Scientist: The target is a histone acetyltransferase from Halobacteriales, or possibly one domain of it: MTRTFRVPIGDPQPTQLCLSDRKLHTATAWFDFDEPQYDPLPVLCGASAFPDRDEPVLIDGHTRAFLAHLAGANELWVHDVTDEDHPLELYADCVAWCERKGITSLADFAGRVVSHETHQRRWIDRCHRVASALAE

The starting design is a 78-residue minibinder: MSEKVKEALEVVEEIVENHKNMSEKEIEEKMEELKKKLKKLSKEELFELLIEIANLMSEGGEIAVKIFRVTVFYFKKK

Modelled complex:
């Protein structure tokens, strides 16, 4: 059973290095900044890949999460998907890269909104790094 | 960045940098100046400005959120 709950918006650890300007533009047109509405966003909590991590790890919905932050929300609505079959090694690599780049909260996406093409290229580079790490 | 976006951003930066030394009336006057400039921006120019305002939020706090919300209002109306 997936648990749904609210967390302080500064707590979730992102798993993206940047946001797509195209996705942000589209979402900004429909997002309710006075009363944000979105389905609970998926987080990993206490997953085996993160044994020492207390904060939830956000694995999807970073654009909506960032918009909630920009709206001034104090909390993010999330649901725990740890029991589902997710690529934990990929997300652990994503978190490690986020930490190296100084991305430890949704606020850290300020200054990291890039063209859609750049966002797609960085996704390819990340997949390449994961493949290289697995081959060592 | 268009000249109109640069002019609007200058007003935003002035408010963000100086708000602690401004009275409520002074802030209101600068916000009205900003709104006049926002009315002249296209939807794409308003989006560009929204991104720049988001970049100021670590510095600007609550005033930057207020400016963002005003700018979103104009963005959605275009």
């Amino acid at each position: 059973m997936t648990r749904t709950f609210r967390v302080p918006i500064g707590d979730p650890q992102p798993t993206q290095l940047c946001l797509s300007d195209r996705k942000l533009h589209t979402a900004t047109a429909w997002f309710d900044f006075d009363e944000p509405q979105y389905d609970p966003l998926p987080v990993l909590c206490g997953a085996s890949a993160f044994p020492d991590r207390d904060e939830p790890v956000l694995i999807d919905g970073h654009t909506r999460a960032f918009l909630a932050h920009l709206a001034g929300a104090n909390e993010l609505w999330v649901h725990d998907v740890t029991d589902e079959d997710h690529p934990l090694e990929l997300y652990a690599d994503c978190v490690a890269w986020c930490e190296r780049k100084g991305i430890t909260s949704l606020a850290d996406f300020a200054g990291r909104v890039v063209s859609h093409e750049t966002h797609q290229r960085r996704w390819i580079d990340r997949c390449h790094r994961v493949a290289s790490a697995l081959a060592e | 960045m268009s000249e109109k976006v640069k002019e609007a951003l200058e007003v935003v930066e002035e408010i963000v940098e100086n708000h602690k030394n401004m009275s409520e009336k002074e802030i209101e006057e600068k916000m009205e100046e900003l709104k006049k400039k926002l009315k002249k921006l296209s939807k794409e120019e308003l989006f560009e400005l929204l991104i720049e305002i988001a970049n100021l939020m670590s510095e600007g706090g609550e005033i930057a959120v207020k400016i963002f919300r005003v700018t979103v209002f104009y963005f959605k109306k275009k």

Where do they meet?

Colleague: The binder's third and fourth helices lie against target helices carrying L24, H25, T28, A29 and L70, and target loops carrying F31, F33, D34, G111 and V113. Nothing here is measured: structures and outcomes alike come from a structure prediction model. Each step changes the binder and is compared with the parent sequence, the best design so far.

Scientist: Start with E44S+F68Q. E44 hydrogen-bonds to target H25, and F68 rests on target F33 and L70. How would binding shift?

Colleague: It would likely weaken sharply, with no reliable placement of the binder. Polar glutamine probably suits that greasy patch poorly, though E44S may contribute.

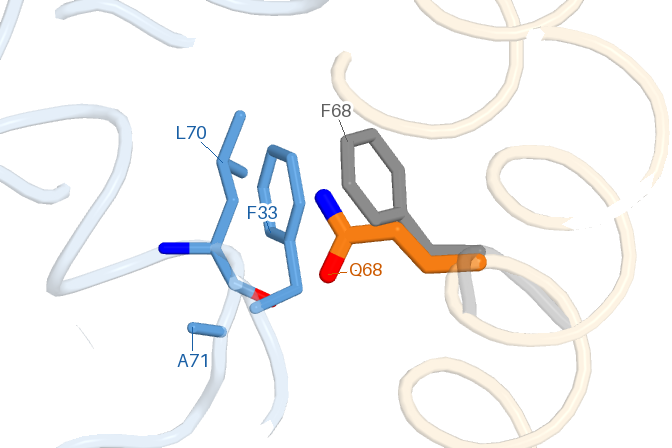
F68Q overlaid on the parent's pose near target F33, L70 and A71, with the old side chain gray, the new one orange and target residues blue. Throughout, dashed lines are the polar contacts of just the one model drawn; only those that persist from model to model count as bonds in the text.

Scientist: I51 leans on target V113, while K76 touches target A29 and hydrogen-bonds to the backbone of target F31. Would I51F+K76L mature affinity?

Colleague: No, predicted affinity erodes badly, and the pose becomes uncertain. Leucine's side chain cannot make that hydrogen bond, and phenylalanine may crowd V113.

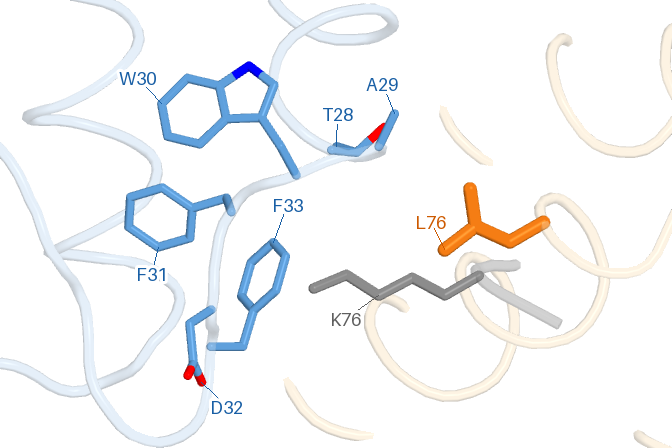
K76L beside target residues T28 through F33.

Scientist: N55 hydrogen-bonds to the backbone of target G111, and F73 has no lasting target contact. Plainly, does N55I+F73K help or harm?

Colleague: It harms predicted binding greatly, leaving no trustworthy pose. A branched, nonpolar isoleucine may sit badly against exposed loop backbone.

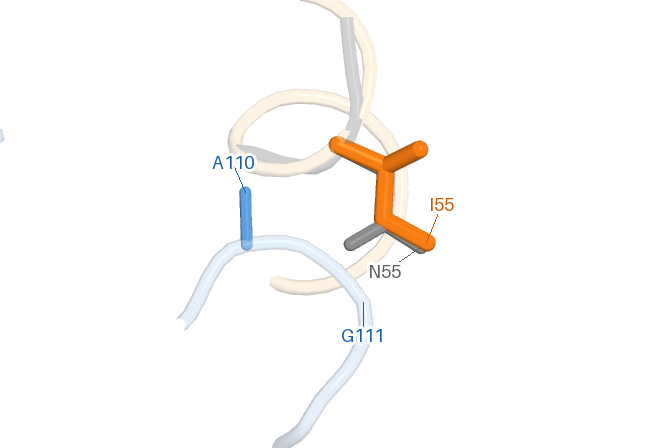
N55I overlaid on the parent's pose near target A110 and G111.

Scientist: Next is E44Q+I51F+A54W+K76V. We've met three of these positions, and A54 sits against target L70. Which way would binding move?

Colleague: It would probably fall steeply, with no convincing complex. Tryptophan may not fit alanine's space, but any of the four changes could be responsible.

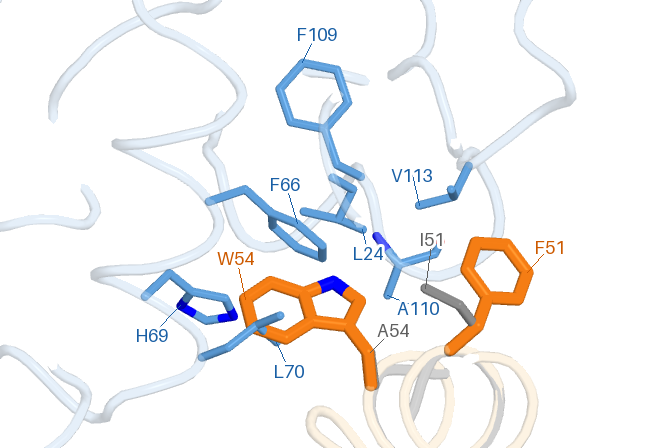
A54W and I51F overlaid on the parent's pose near target L24, F66, L70 and V113.

Scientist: V65 grazes target L70, A71 and G72. R69 forms a salt bridge with target D34 and a hydrogen bond to the backbone of target F33. Is V65P+R69K affinity-maturing?

Colleague: Yes, predicted affinity improves, and both changes enter the parent sequence. P65 only brushes target L70. K69 gives up the salt bridge, but lies against target F33 and A71 and hydrogen-bonds to the A71 backbone. Lysine may fit that niche better, or proline may steady the start of the fourth helix.

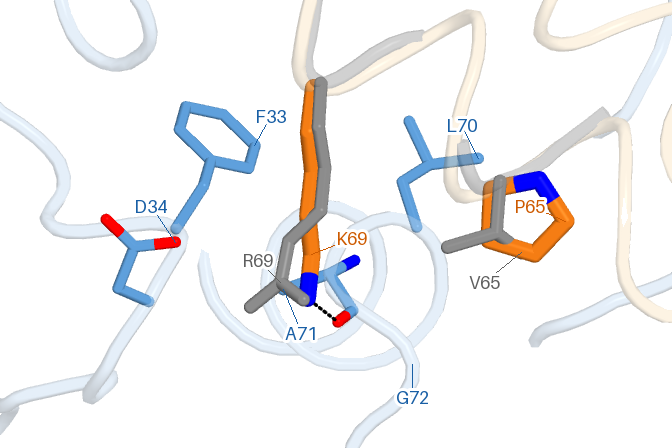
R69K and V65P with target F33, D34, L70, A71 and G72.

Scientist: M57 contacts target L70, and K76 still bonds to the target's F31 backbone. Does M57W+K76E help or harm?

Colleague: It harms heavily in the prediction, and no dependable pose emerges. Glutamate cannot donate a hydrogen bond to a backbone carbonyl, and tryptophan may be too bulky.

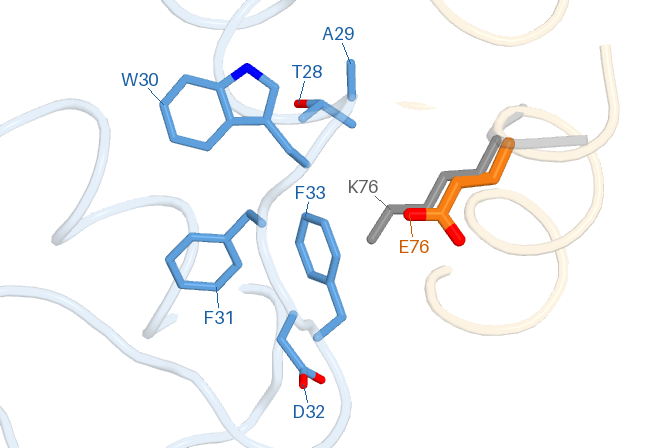
K76E overlaid on the parent's pose near target A29, F31 and F33.

Scientist: F47 covers target L24 and H25, and E44 bonds to that same histidine. What would E44R+F47V do to binding?

Colleague: It would likely weaken it severely; the binder finds no settled position. Valine probably covers too little surface, while arginine reverses the charge beside H25.

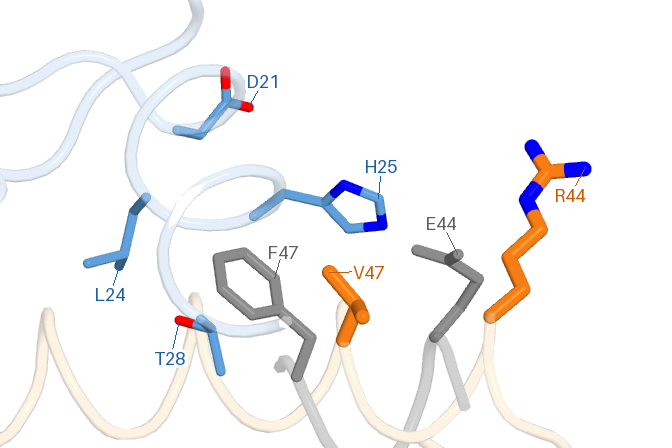
F47V and E44R with target D21, L24, H25 and T28.

Scientist: E44G+F75L changes that glutamate again, along with F75, which spans target H25, T28 and A29. Does affinity mature?

Colleague: No, it is expected to drop a long way, with the docking unresolved. Leucine may not replace a broad ring against that helix, and glycine could loosen the binder's own.

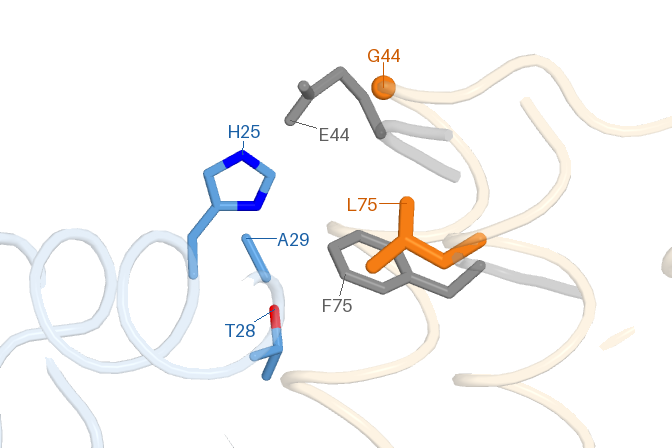
F75L and E44G with target H25, T28 and A29.

Scientist: Now I51L+F73K. I51 touches target V113, and F73 still has no regular partner on the target. Help or harm?

Colleague: It helps predicted binding, and both changes are carried forward. L51 stays on V113 and K73 makes no steady contact, so the contacts don't explain the gain. Since F73K is tolerated here, N55I looks the likelier culprit earlier, although the parent sequence differed.

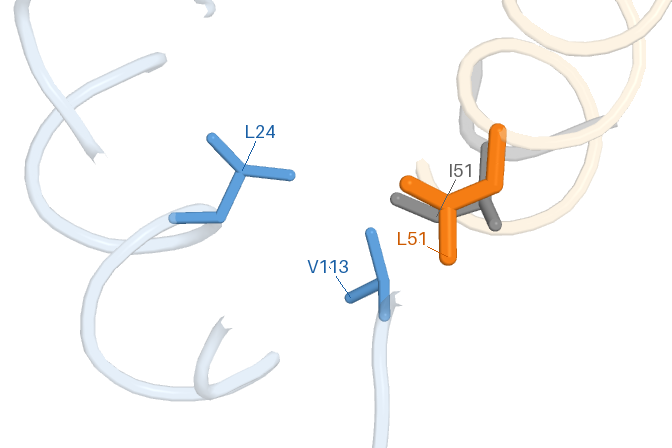
I51L with target L24 and V113.

Scientist: E44 now only skims target H25, while F47 lies over target L24 and H25. How would binding respond to E44Q+F47Y?

Colleague: It would likely weaken. Q44 also skims H25. Y47 keeps the ring's packing and adds hydrogen bonds to target D21 and the D21 and H25 backbone, but binder L51 loses target V113. The new bonds may come at the cost of that nonpolar fit.

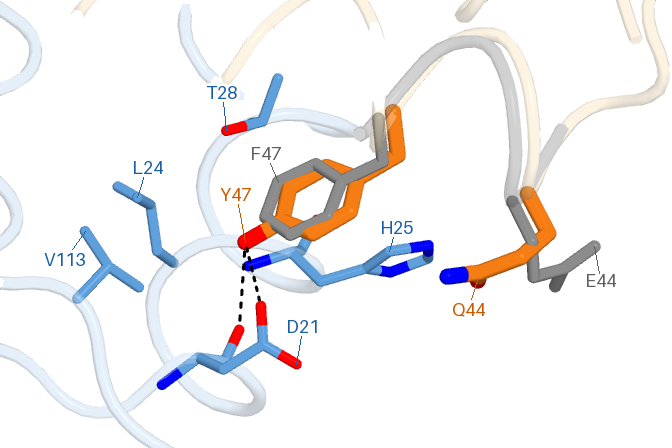
F47Y and E44Q with target D21, L24, H25, T28 and V113.

Scientist: Would E44Y+K76M count as maturing? E44 hardly reaches target H25, while K76 bonds to the target's F31 backbone and touches its F33.

Colleague: No, computed affinity erodes sharply, with no credible pose. Methionine has roughly lysine's length but lacks its amine. Every K76 replacement so far removes that donor, suggesting it matters, though none comes alone.

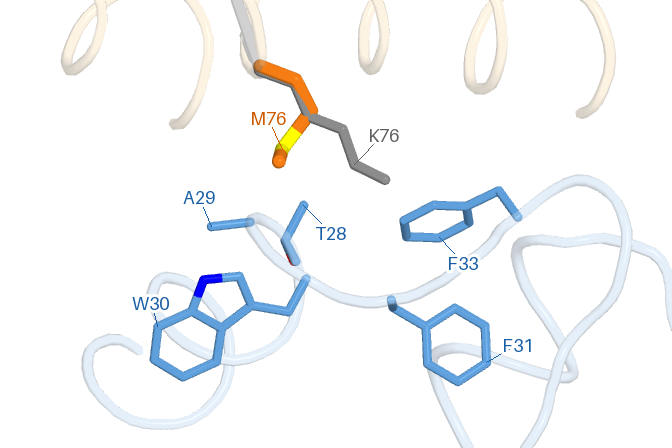
K76M overlaid on the parent's pose near target A29, F31 and F33.

Scientist: K69 packs against target F33 and A71 and bonds to the backbone of both. F75 covers target H25, T28 and A29. What's the verdict on K69F+F75Q?

Colleague: Substantial predicted harm, and the binder can't be placed with confidence. Position 69 loses its hydrogen-bond donor and position 75 its ring; either might be enough.

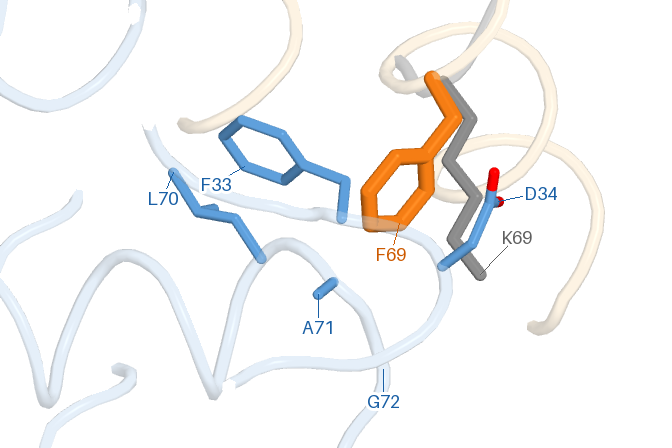
K69F overlaid on the parent's pose near target F33, D34 and A71.

Scientist: A54 and M57 both rest against target L70. How would binding shift with A54R+M57L?

Colleague: It would probably weaken greatly, with no firm pose. Like tryptophan earlier, arginine may overfill position 54, though branched leucine could also fit worse than flexible methionine.

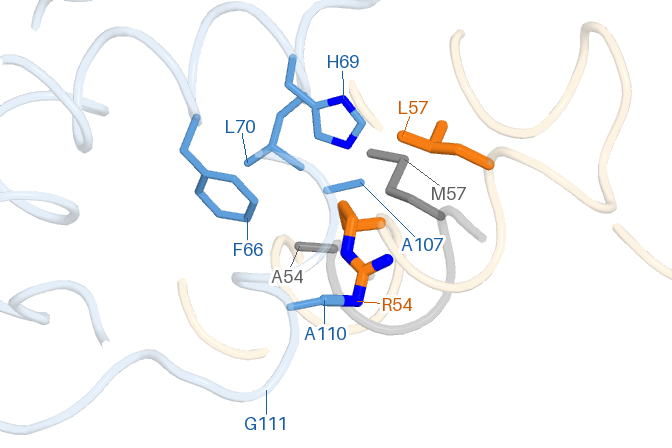
A54R and M57L with target F66, H69, L70, A110 and G111.

Scientist: Consider M31L+N55K+V72A+Y74V. Binder N55 bonds to the target's G111 backbone, V72 touches target F33, and binder M31 and Y74 have no consistent target contact. Does this mature affinity?

Colleague: Yes, modelled affinity rises, and all four join the parent sequence. K55 lies against target G111 without the hydrogen bond, A72 still meets target F33, and L31 and V74 remain out of steady contact. Binder P65 now packs against target G72, and K76 regains target A29. Smaller alanine may let the helix settle closer, but no change is isolated. The G111 bond seems dispensable, so N55I may have been a problem of shape or polarity.

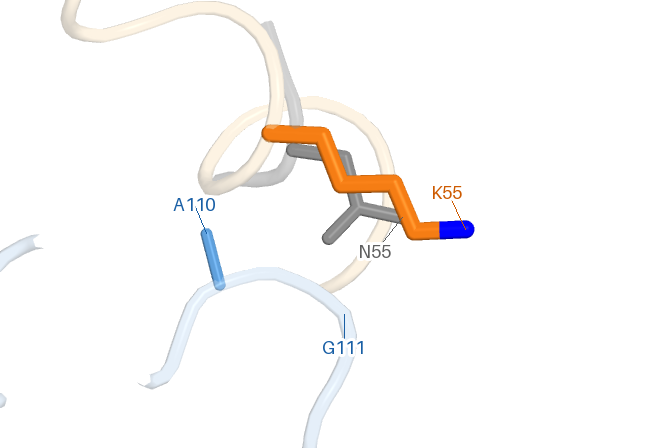
N55K with target A110 and G111.

Scientist: E44 no longer holds any steady target contact, and F68 still sits on target F33 and L70. Does E44T+F68L help or harm?

Colleague: It harms predicted binding. T44 makes no lasting contact either, and L68 keeps the ring's partners. Leucine probably fills that patch less fully, though threonine might also unsettle the binder's helix.

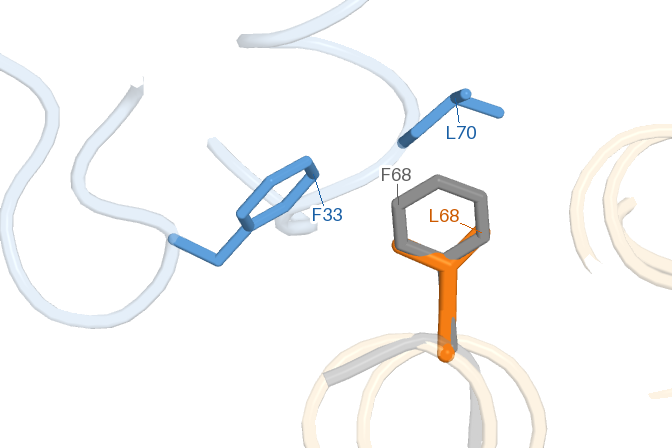
F68L with target F33 and L70.

Scientist: And E44M+F47V, with E44 off the target and F47 on its L24 and H25? Where would binding go?

Colleague: It would likely weaken drastically. The binder adopts a different pose, with V47 on target F33 and M44 grazing target T28 and F33. Both variants containing F47V fare very badly, which suggests the ring helps anchor the binder.

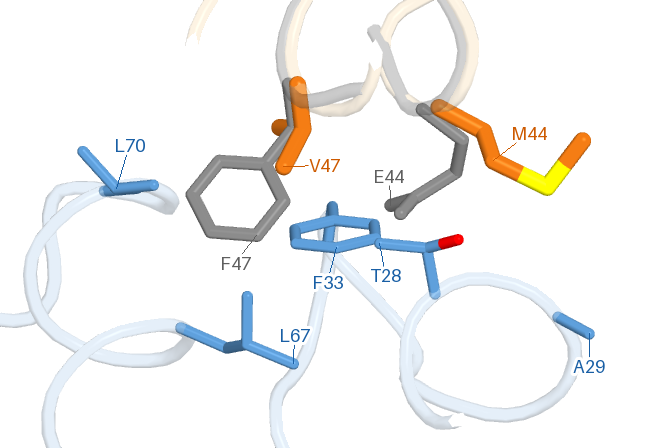
F47V and E44M, with the parent laid onto the new pose, near target T28, A29, F33, L67 and L70.

Scientist: Which design comes out best overall?

Colleague: The one carrying M31L+I51L+N55K+V65P+R69K+V72A+F73K+Y74V. It is predicted to bind far better than the start, with a confidently modelled interface: MSEKVKEALEVVEEIVENHKNMSEKEIEEKLEELKKKLKKLSKEELFELLLEIAKLMSEGGEIAPKIFKVTAKVFKKK

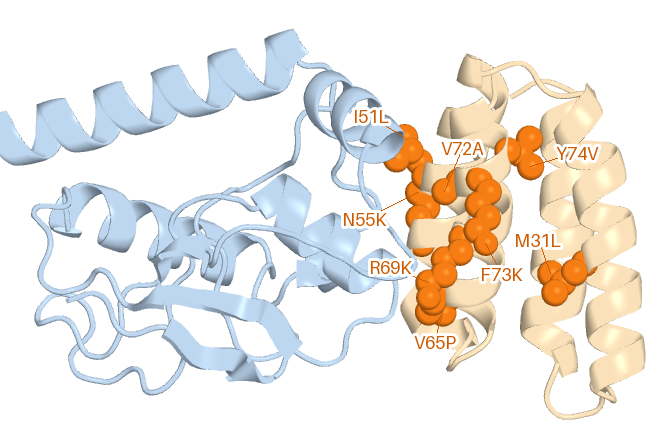
The whole final complex, with the target pale blue, the binder pale orange and side chains that differ from the start as orange spheres.

Scientist: So what does this target want from a binder?

Colleague: The predictions favor three phenylalanines: F47 on target L24 and H25, F68 on target F33 and L70, and F75 on target H25, T28 and A29. They favor lysines that reach the target's backbone, K69 to F33 and A71, and K76 to F31.

Around these, the best design uses modest nonpolar side chains: L51 on target V113, A54 and M57 on target L70, P65 on target G72, and A72 on target F33. Binder K43 and K55 lie against target H25 and G111, respectively.

The predictions discourage shrinking those rings or making them polar, removing the donors at binder positions 69 and 76, and adding bulk at 51, 54 or 57. Every variant replacing E44 also loses, though always with another interface change, so its role is unsettled. Because changes always come in groups, each preference is an inference.